The target is a lipocalin-like domain-containing protein from an unclassified Bacteroides.

Target sequence: MKKIFFILFITALISCGKMPINGNLDGRWQLMTIDCHENGEQTYPEYTYYDVSLHLMELKRKTANNETSLFFGLKARFQHIDDSLHIQMIRCTKKSVIPFGMNDTIQHFAVETLTKKKMILNSGYARLSFRKF

Starting binder sequence: SEEDEFILLLAAVLEPIRLMAKELGEDPRIPRRRLAKAKNPRELIRLFREYKRRSPRKFRSIYRRYYGREGFYLLQ

In silico complex, binder last:
Amino acid sequence: MKKIFFILFITALISCGKMPINGNLDGRWQLMTIDCHENGEQTYPEYTYYDVSLHLMELKRKTANNETSLFFGLKARFQHIDDSLHIQMIRCTKKSVIPFGMNDTIQHFAVETLTKKKMILNSGYARLSFRKF
Amino acid sequence: SEEDEFILLLAAVLEPIRLMAKELGEDPRIPRRRLAKAKNPRELIRLFREYKRRSPRKFRSIYRRYYGREGFYLLQ
């Protein structure tokens, strides 16, 4: 009991002095809409996620009859700096990221909204809306 | 690049360590904090080996089930 309480108290002190790693960005974000700037088209991806944990981002998508696609996402490095999110994909093609609302293996987003439950990212290519899963 | 290799290794060990901690009845925040502090591949490998040593059979079973043959590299 006291050791569990002490651990929780220490965690709270760390949170008060510093934001947790990734802050609100941490977790699984379901991609709800892609608004492509070039042609003005809006699409509604299904079972498509940006997972953020520690220093790792994974782009995961369930395709029809492919259950394993949710275990093996596209891996990326990322930097969240002020109101910007920069994503660098690791060993994947530009074509592979199109379903995720990206058009390049390096994508730069303005973070228009980032709360505990909602995220909106805007690049020169597309504006993406997410909900926390 | 070295950053890429670190991230790929992190992706390979993160969930197996989390699952192993759960099987051991350990607070999952403990390994998460240690993973967050790791700054290079050597530290990730050390943490992976520490969890493997606690129950090598159980760890291998979890890793094989979760990653299949792709996880084999980290068992060596």

All structures and outcomes here are computed rather than measured, with each substitution's effect inferred from how a structure prediction model rates the interface.

What happens with D4→Q and L10→V, both in the binder's first helix? Predicted affinity falls sharply, and the mutant cannot be placed reliably on the target. In the parent sequence, D4 forms a salt bridge with target R77 and rests against target I90, while L10 meets target L54. Losing the charge, shortening the leucine or both could be responsible.

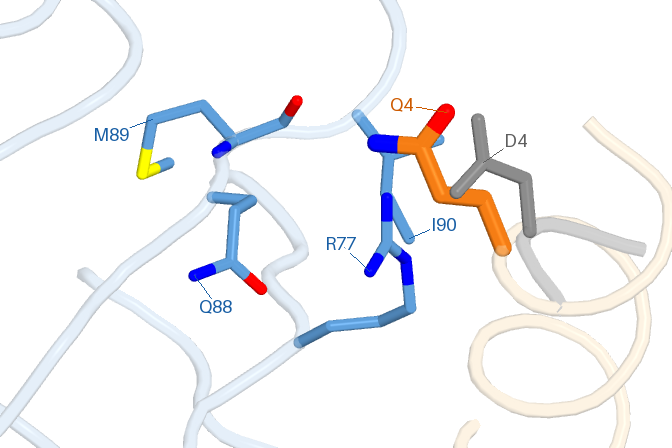
D4→Q is overlaid on the parent's pose near target R77 and I90, with the old side chain gray, the new one orange and target residues blue. These views use one predicted model apiece and draw its polar contacts as dashes; a bond that most other predictions lack is treated as absent in the text.

How does the binder fare with E3→M in helix 1, plus Y66→L and E70→R in a loop? The modelled interaction is essentially unchanged, so the parent sequence stays. M3 still lies against target R77, though without a salt bridge. The loop gives up Y66's contact with target F71 and E70's faint touch on target F72. These interactions seem dispensable here, unless the substitutions offset one another.

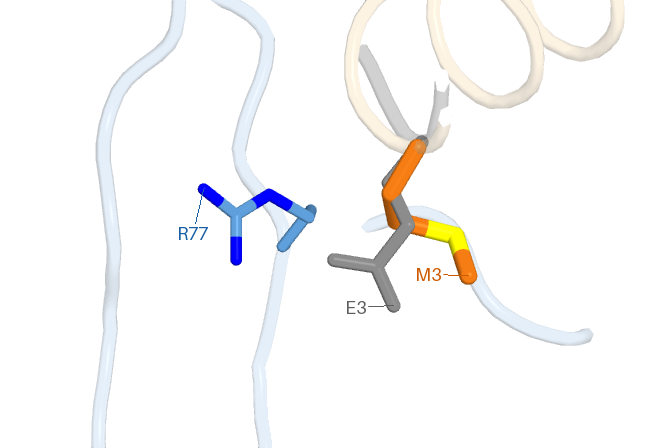
E3→M is shown beside target R77.

What if D4→Q is combined with R29→A and A36→Y in helix 2? The calculation strongly disfavors this mutant and finds no dependable binding position. R29 has no lasting partner, but A36 grazes target I21, L54 and H55, where tyrosine may be too bulky. Both mutants carrying Q4 fare badly, which suggests, without proving, that the bridge from D4 to target R77 matters.

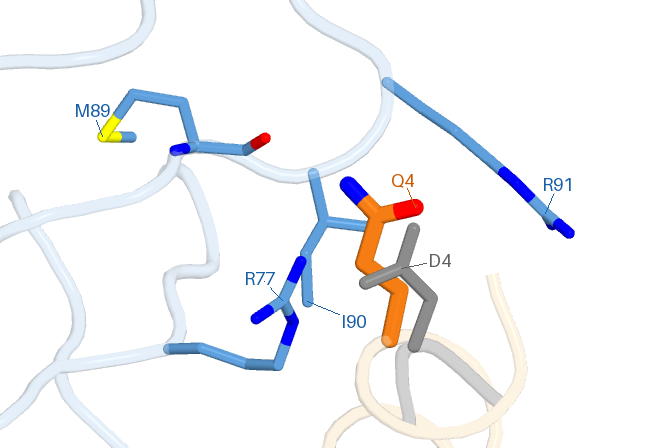
D4→Q is overlaid on the parent's pose near target R77, I90 and R91.

What do E3→A, L8→Y and L10→N do together in helix 1? The modelled interaction gets much weaker, and the binder's placement becomes uncertain. L8 normally nestles among target K75, I90 and R91, where the long stems of lysine and arginine can offer a greasy surface. Tyrosine may fit poorly there, and polar N10 is an unlikely partner for target L54.

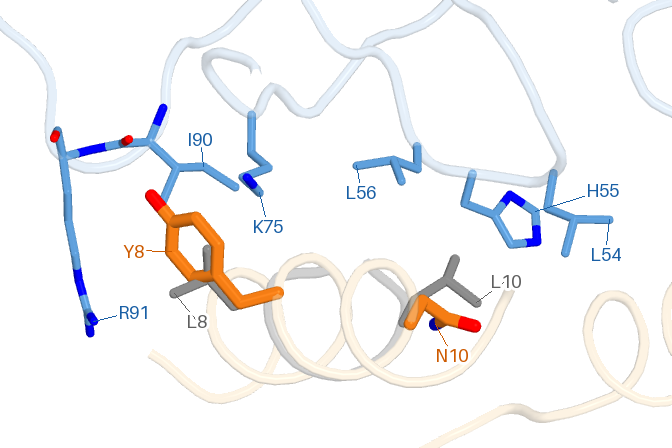
L8→Y and L10→N are overlaid on the parent's pose near target L54, K75, I90 and R91.

How does pairing D4→Y with I7→V turn out? Predicted affinity drops steeply, with no trustworthy arrangement of the complex. In the parent sequence, I7 reaches from helix 1 to target H55, R77 and I90. Valine is one carbon smaller and tyrosine removes D4's charge, so both substitutions may loosen the hold on the same patch.

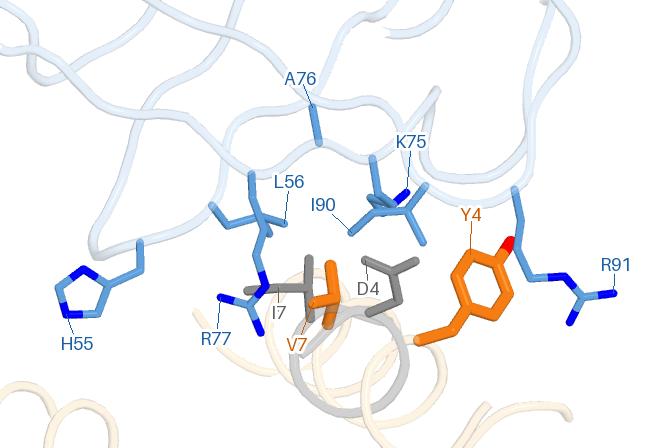
I7→V and D4→Y appear with target H55, R77 and I90.

What comes of two alanines, E3→A and I7→A? The mutant is disfavored by the calculation, and its position is left unsettled. Since an earlier mutant tolerates losing E3's charge, suspicion falls on position 7, where a methyl group can hardly cover target H55, R77 and I90. Alanine also lacks methionine's reach at position 3, however, so that change may contribute.

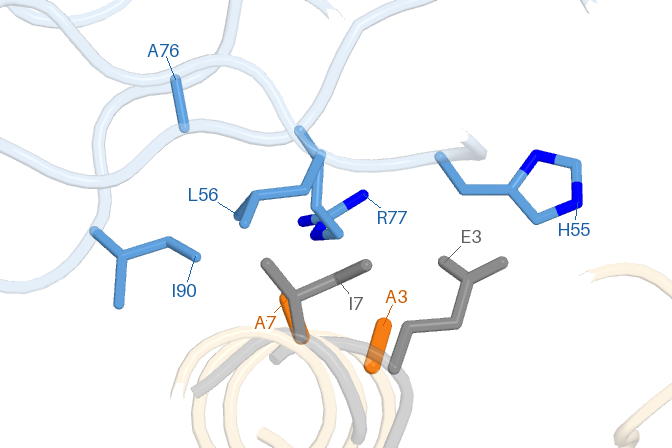
I7→A and E3→A are drawn with target H55, R77 and I90.

What about the neighboring substitutions I7→M and L8→S? Predicted affinity falls a long way, and no reliable complex emerges. Methionine replaces a branched side chain with a flexible one, while small, polar serine probably cannot reproduce leucine's fit against target K75, I90 and R91.

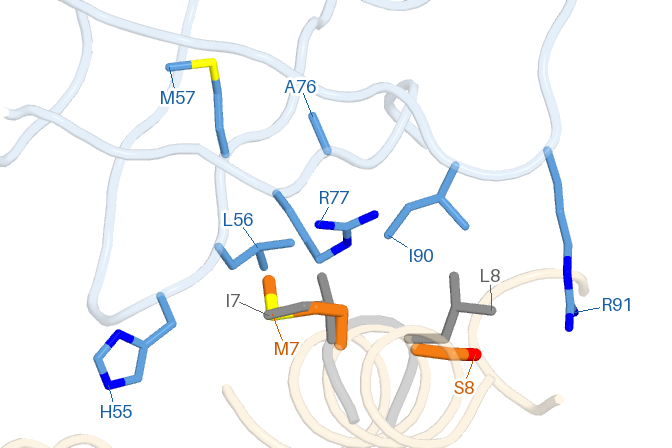
I7→M and L8→S are overlaid on the parent's pose near target H55, R77, I90 and R91.

How does the binder respond to L8→R with E70→Q? The modelled interaction gets weaker, leaving the new contacts uncertain. E70 only brushes target F72 in the parent sequence, so position 8 is the likelier cause. Arginine there would bring a positive charge close to target K75 and R91, both positive themselves.

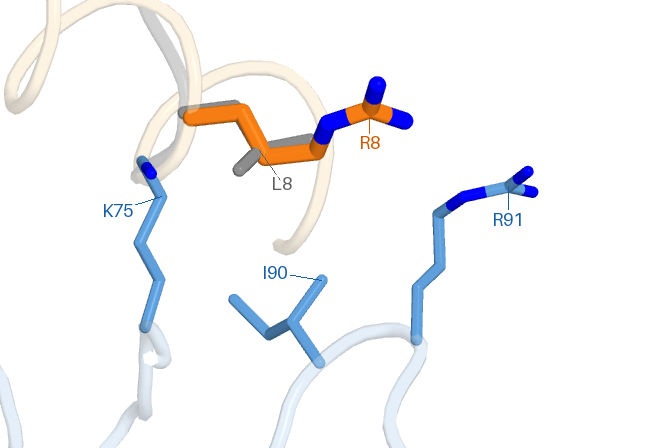
L8→R is shown among target K75, I90 and R91.

What follows from F6→L and L10→P in helix 1, with R32→N in helix 2? The calculation heavily disfavors the combination and cannot settle where it sits. F6 has no regular partner, whereas R32 makes a salt bridge to target D26, a hydrogen bond to target S53 and a contact with target L54. Asparagine may lose these, but proline could also distort helix 1, so this does not establish a need for arginine.

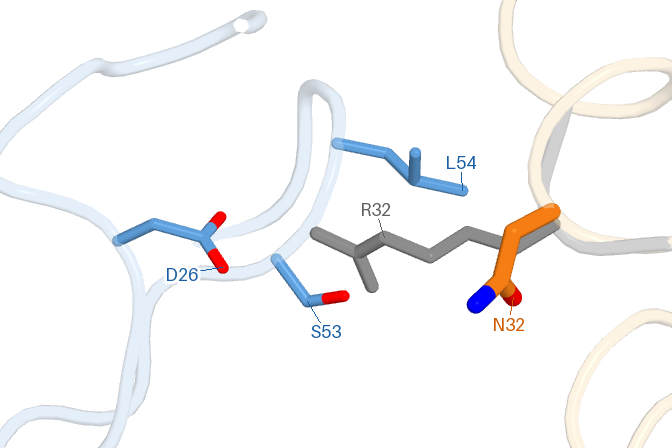
R32→N is overlaid on the parent's pose near target D26, S53 and L54.

What is the effect of R29→K and L35→I in helix 2, plus R49→M in helix 3? Predicted affinity falls, and the binding geometry is in doubt. Of the three original residues, only L35 consistently touches the target, at L54. Isoleucine branches nearer the backbone and may suit that contact or the helix less well, though the other substitutions could act indirectly.

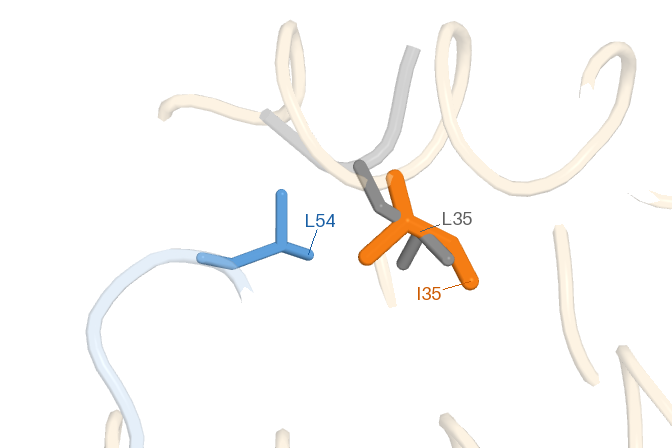
L35→I appears beside target L54.

Where do E5→G and A36→I lead? The modelled interaction becomes far weaker, with no convincing placement. Glycine removes E5's salt bridge to target R91 and tends to destabilize helices. Isoleucine adds bulk where A36 skims target I21, L54 and H55. Either could explain the loss, and the starting binder remains the parent sequence.

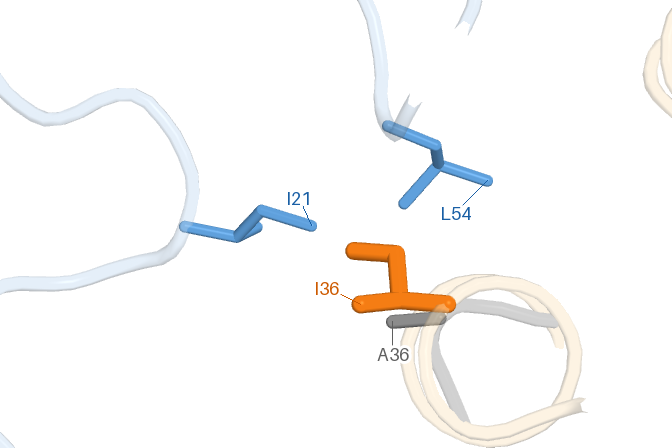
A36→I is overlaid on the parent's pose near target I21 and L54.

What happens when the loop receives Y67→P and G68→K? Predicted affinity rises, and this mutant becomes the parent sequence. The binder shifts on the target, and P67 settles against target F72, which Y67 only grazes. K68, like the glycine it replaces, has no lasting contact. Proline may stiffen the loop while offering its ring to the aromatic side chain, but replacing a flexible glycine could also reshape it.

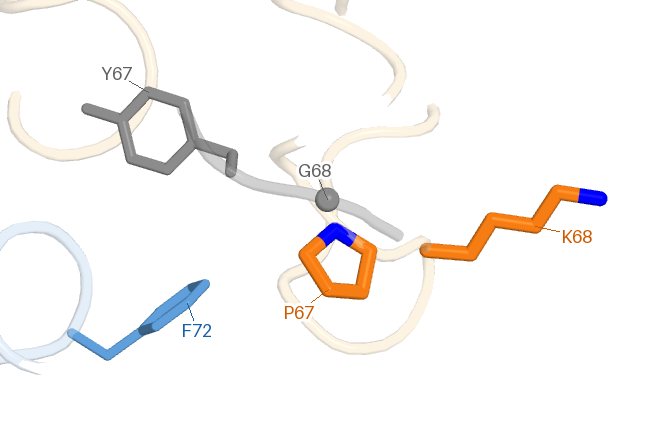
Y67→P and G68→K are shown near target F72, with the earlier binder overlaid on the mutant's pose.

How does a mutant with R33→Y in helix 2 and the loop substitutions K39→L and Y66→V compare? It is strongly disfavored by the calculation and cannot be positioned with confidence. Neither R33 nor K39 has a steady partner, while Y66 lies against target F71. Valine may serve poorly there, yet leucine is tolerated in an earlier mutant, so the contacts do not fully explain the drop.

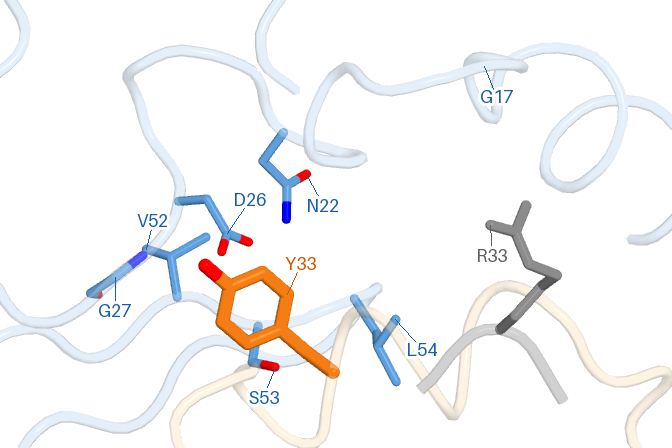
R33→Y is overlaid on the parent's pose near target N22, D26, S53 and L54.

What results from A36→R together with S61→D in helix 4? The modelled interaction gets weaker. Residue 36 touches target I21 before and after, and residue 61 has no consistent contact in either form. The contacts offer no clear explanation, although every mutant that enlarges A36 loses ground.

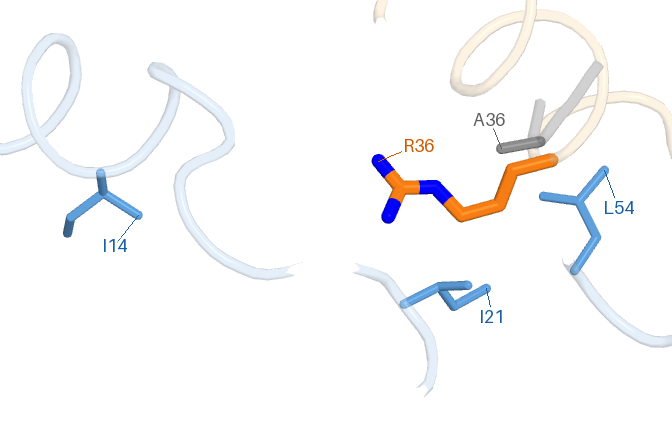
A36→R is drawn with target I14, I21 and L54.

How do F6→Y, L35→M and the loop substitution R69→Q play out? The calculation favors them, and all three enter the parent sequence. Y6 gains a contact with target H55, M35 keeps the one with target L54, and Q69 now lies against target F72. The binder's unchanged E70 also gains a salt bridge to target R91. The broader interface plausibly explains the gain, but no single substitution can take the credit.

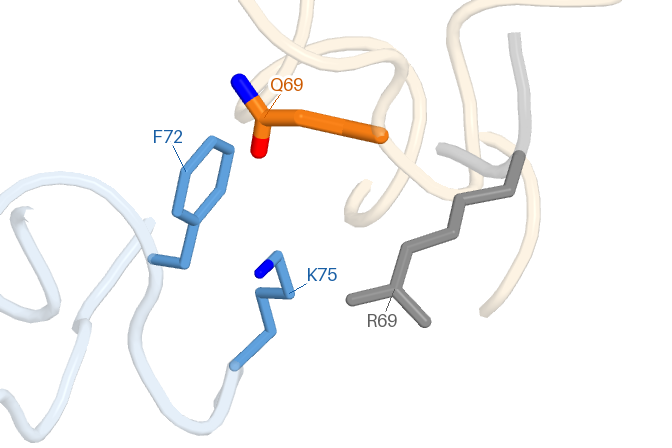
R69→Q is shown near target F72 and K75, with the earlier binder overlaid on the mutant's pose.

What does V13→A in helix 1 do alongside R32→V? The modelled interaction gets stronger, and both are carried forward. Residue 13 makes no steady contact either way. V32 gives up arginine's links to target D26 and S53 but stays against target L54, a natural partner for a nonpolar side chain.

Elsewhere, binder E15 gains a salt bridge to target K60 while approaching the like-charged target D51, and binder P16 meets target F71. Binder Y6, L10 and P67 lose their contacts with target H55, L54 and F72, respectively. The benefit may come from this redistribution more than from either new side chain directly.

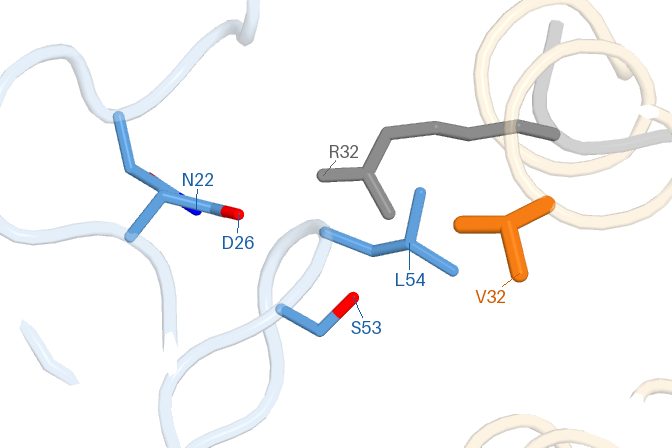
R32→V appears with target D26, S53 and L54.

What if the binder's loop takes Q69→K and F72→Y? Predicted affinity falls sharply. In the parent sequence, binder Q69 and F72 both rest on target F72, and Q69 hydrogen-bonds to target K75. Neither replacement holds a steady contact. Lysine may be repelled by target K75, and tyrosine's hydroxyl may disturb the meeting of the rings. Binder E15 also moves away from target D51, evidently without making up the loss.

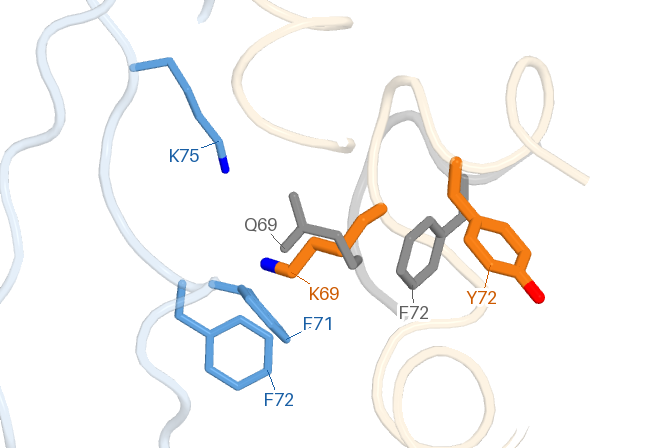
Binder Q69→K and F72→Y are shown with target F71, F72 and K75.

How does the combination of E3→N, P16→A and E70→Q fare? The modelled interaction is much weaker. N3 trades a salt bridge with target R77 for a backbone hydrogen bond, A16 in helix 1 loses proline's contacts with target F71 and F72, and Q70 only brushes its former salt-bridge partner, target R91. Binder L10 regains target L54, but I7 leaves target H55 and Q69 loses its hydrogen bond to target K75. The cost is plausibly shared among these losses.

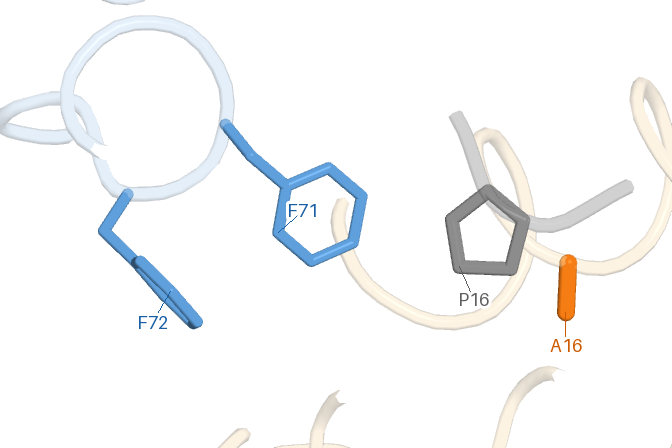
P16→A is drawn beside target F71 and F72.

What comes of A12→H in helix 1 with R65→Y in helix 4? Predicted affinity drops greatly, so the parent sequence is kept. Y65 makes fuller contact with target T68 than arginine does, and residue 12 moves its light touch from target F72 to target K75. Binder L10 regains target L54, but E15 parts from target K60 and D51, and P16 from target F71. The new rings may displace helix 1, costing more than they add.

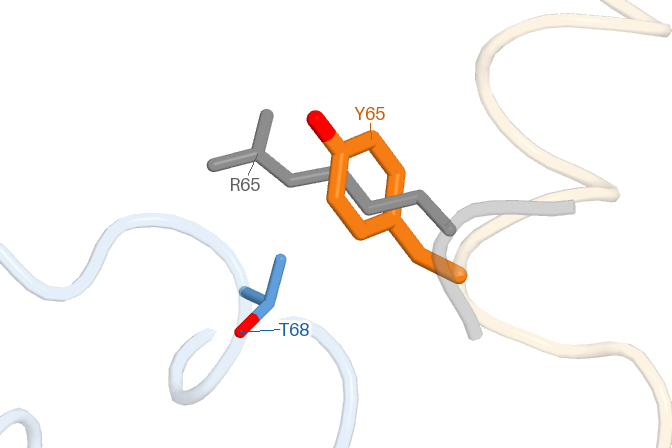
R65→Y is shown beside target T68.

The best design overall carries F6→Y, V13→A, R32→V, L35→M, Y67→P, G68→K and R69→Q. Its predicted affinity is far above that of the starting binder, and its interface is modelled with confidence.

Final sequence: SEEDEYILLLAAALEPIRLMAKELGEDPRIPVRRMAKAKNPRELIRLFREYKRRSPRKFRSIYRRYPKQEGFYLLQ

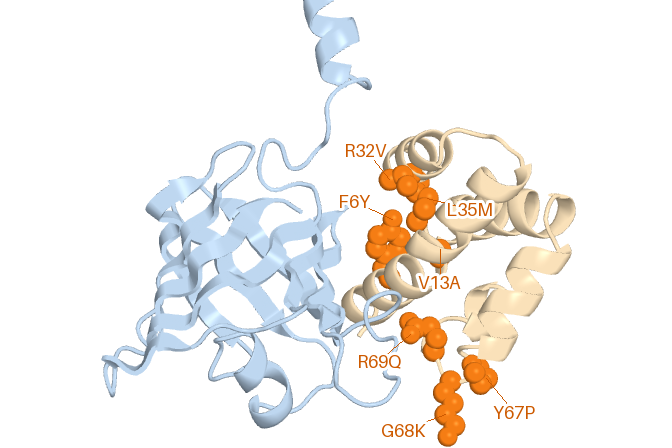
The whole final complex is shown with the target pale blue, the binder pale orange and the side chains that differ from the start as orange spheres.

The predictions favor a binder whose first helix pairs acidic residues with aliphatic ones. E3 and D4 bridge to target R77, while I7, L8 and A11 together cover target H55, L56, K75, R77, I90 and R91. Farther along, E15 pairs with target K60. On helix 2, nonpolar V32 and M35 suit target L54, and a salt bridge to target D26 appears unnecessary.

The favored design also surrounds target F71 and F72 with rings and nonpolar side chains, supplied by binder P16, L19, I62, Y66 and F72. Beside them, neutral Q69 hydrogen-bonds to target K75 and acidic E70 bridges to target R91.

Because every mutant carries several substitutions, advice on single positions remains an inference. The calculation disfavors mutants that neutralize D4, replace I7, L8 or L10, enlarge A12 or A36, or put positive charge at positions 8 or 69, near target K75. It favors keeping the acidic and aliphatic face of helix 1 intact while building contact around the target's two neighboring phenylalanines.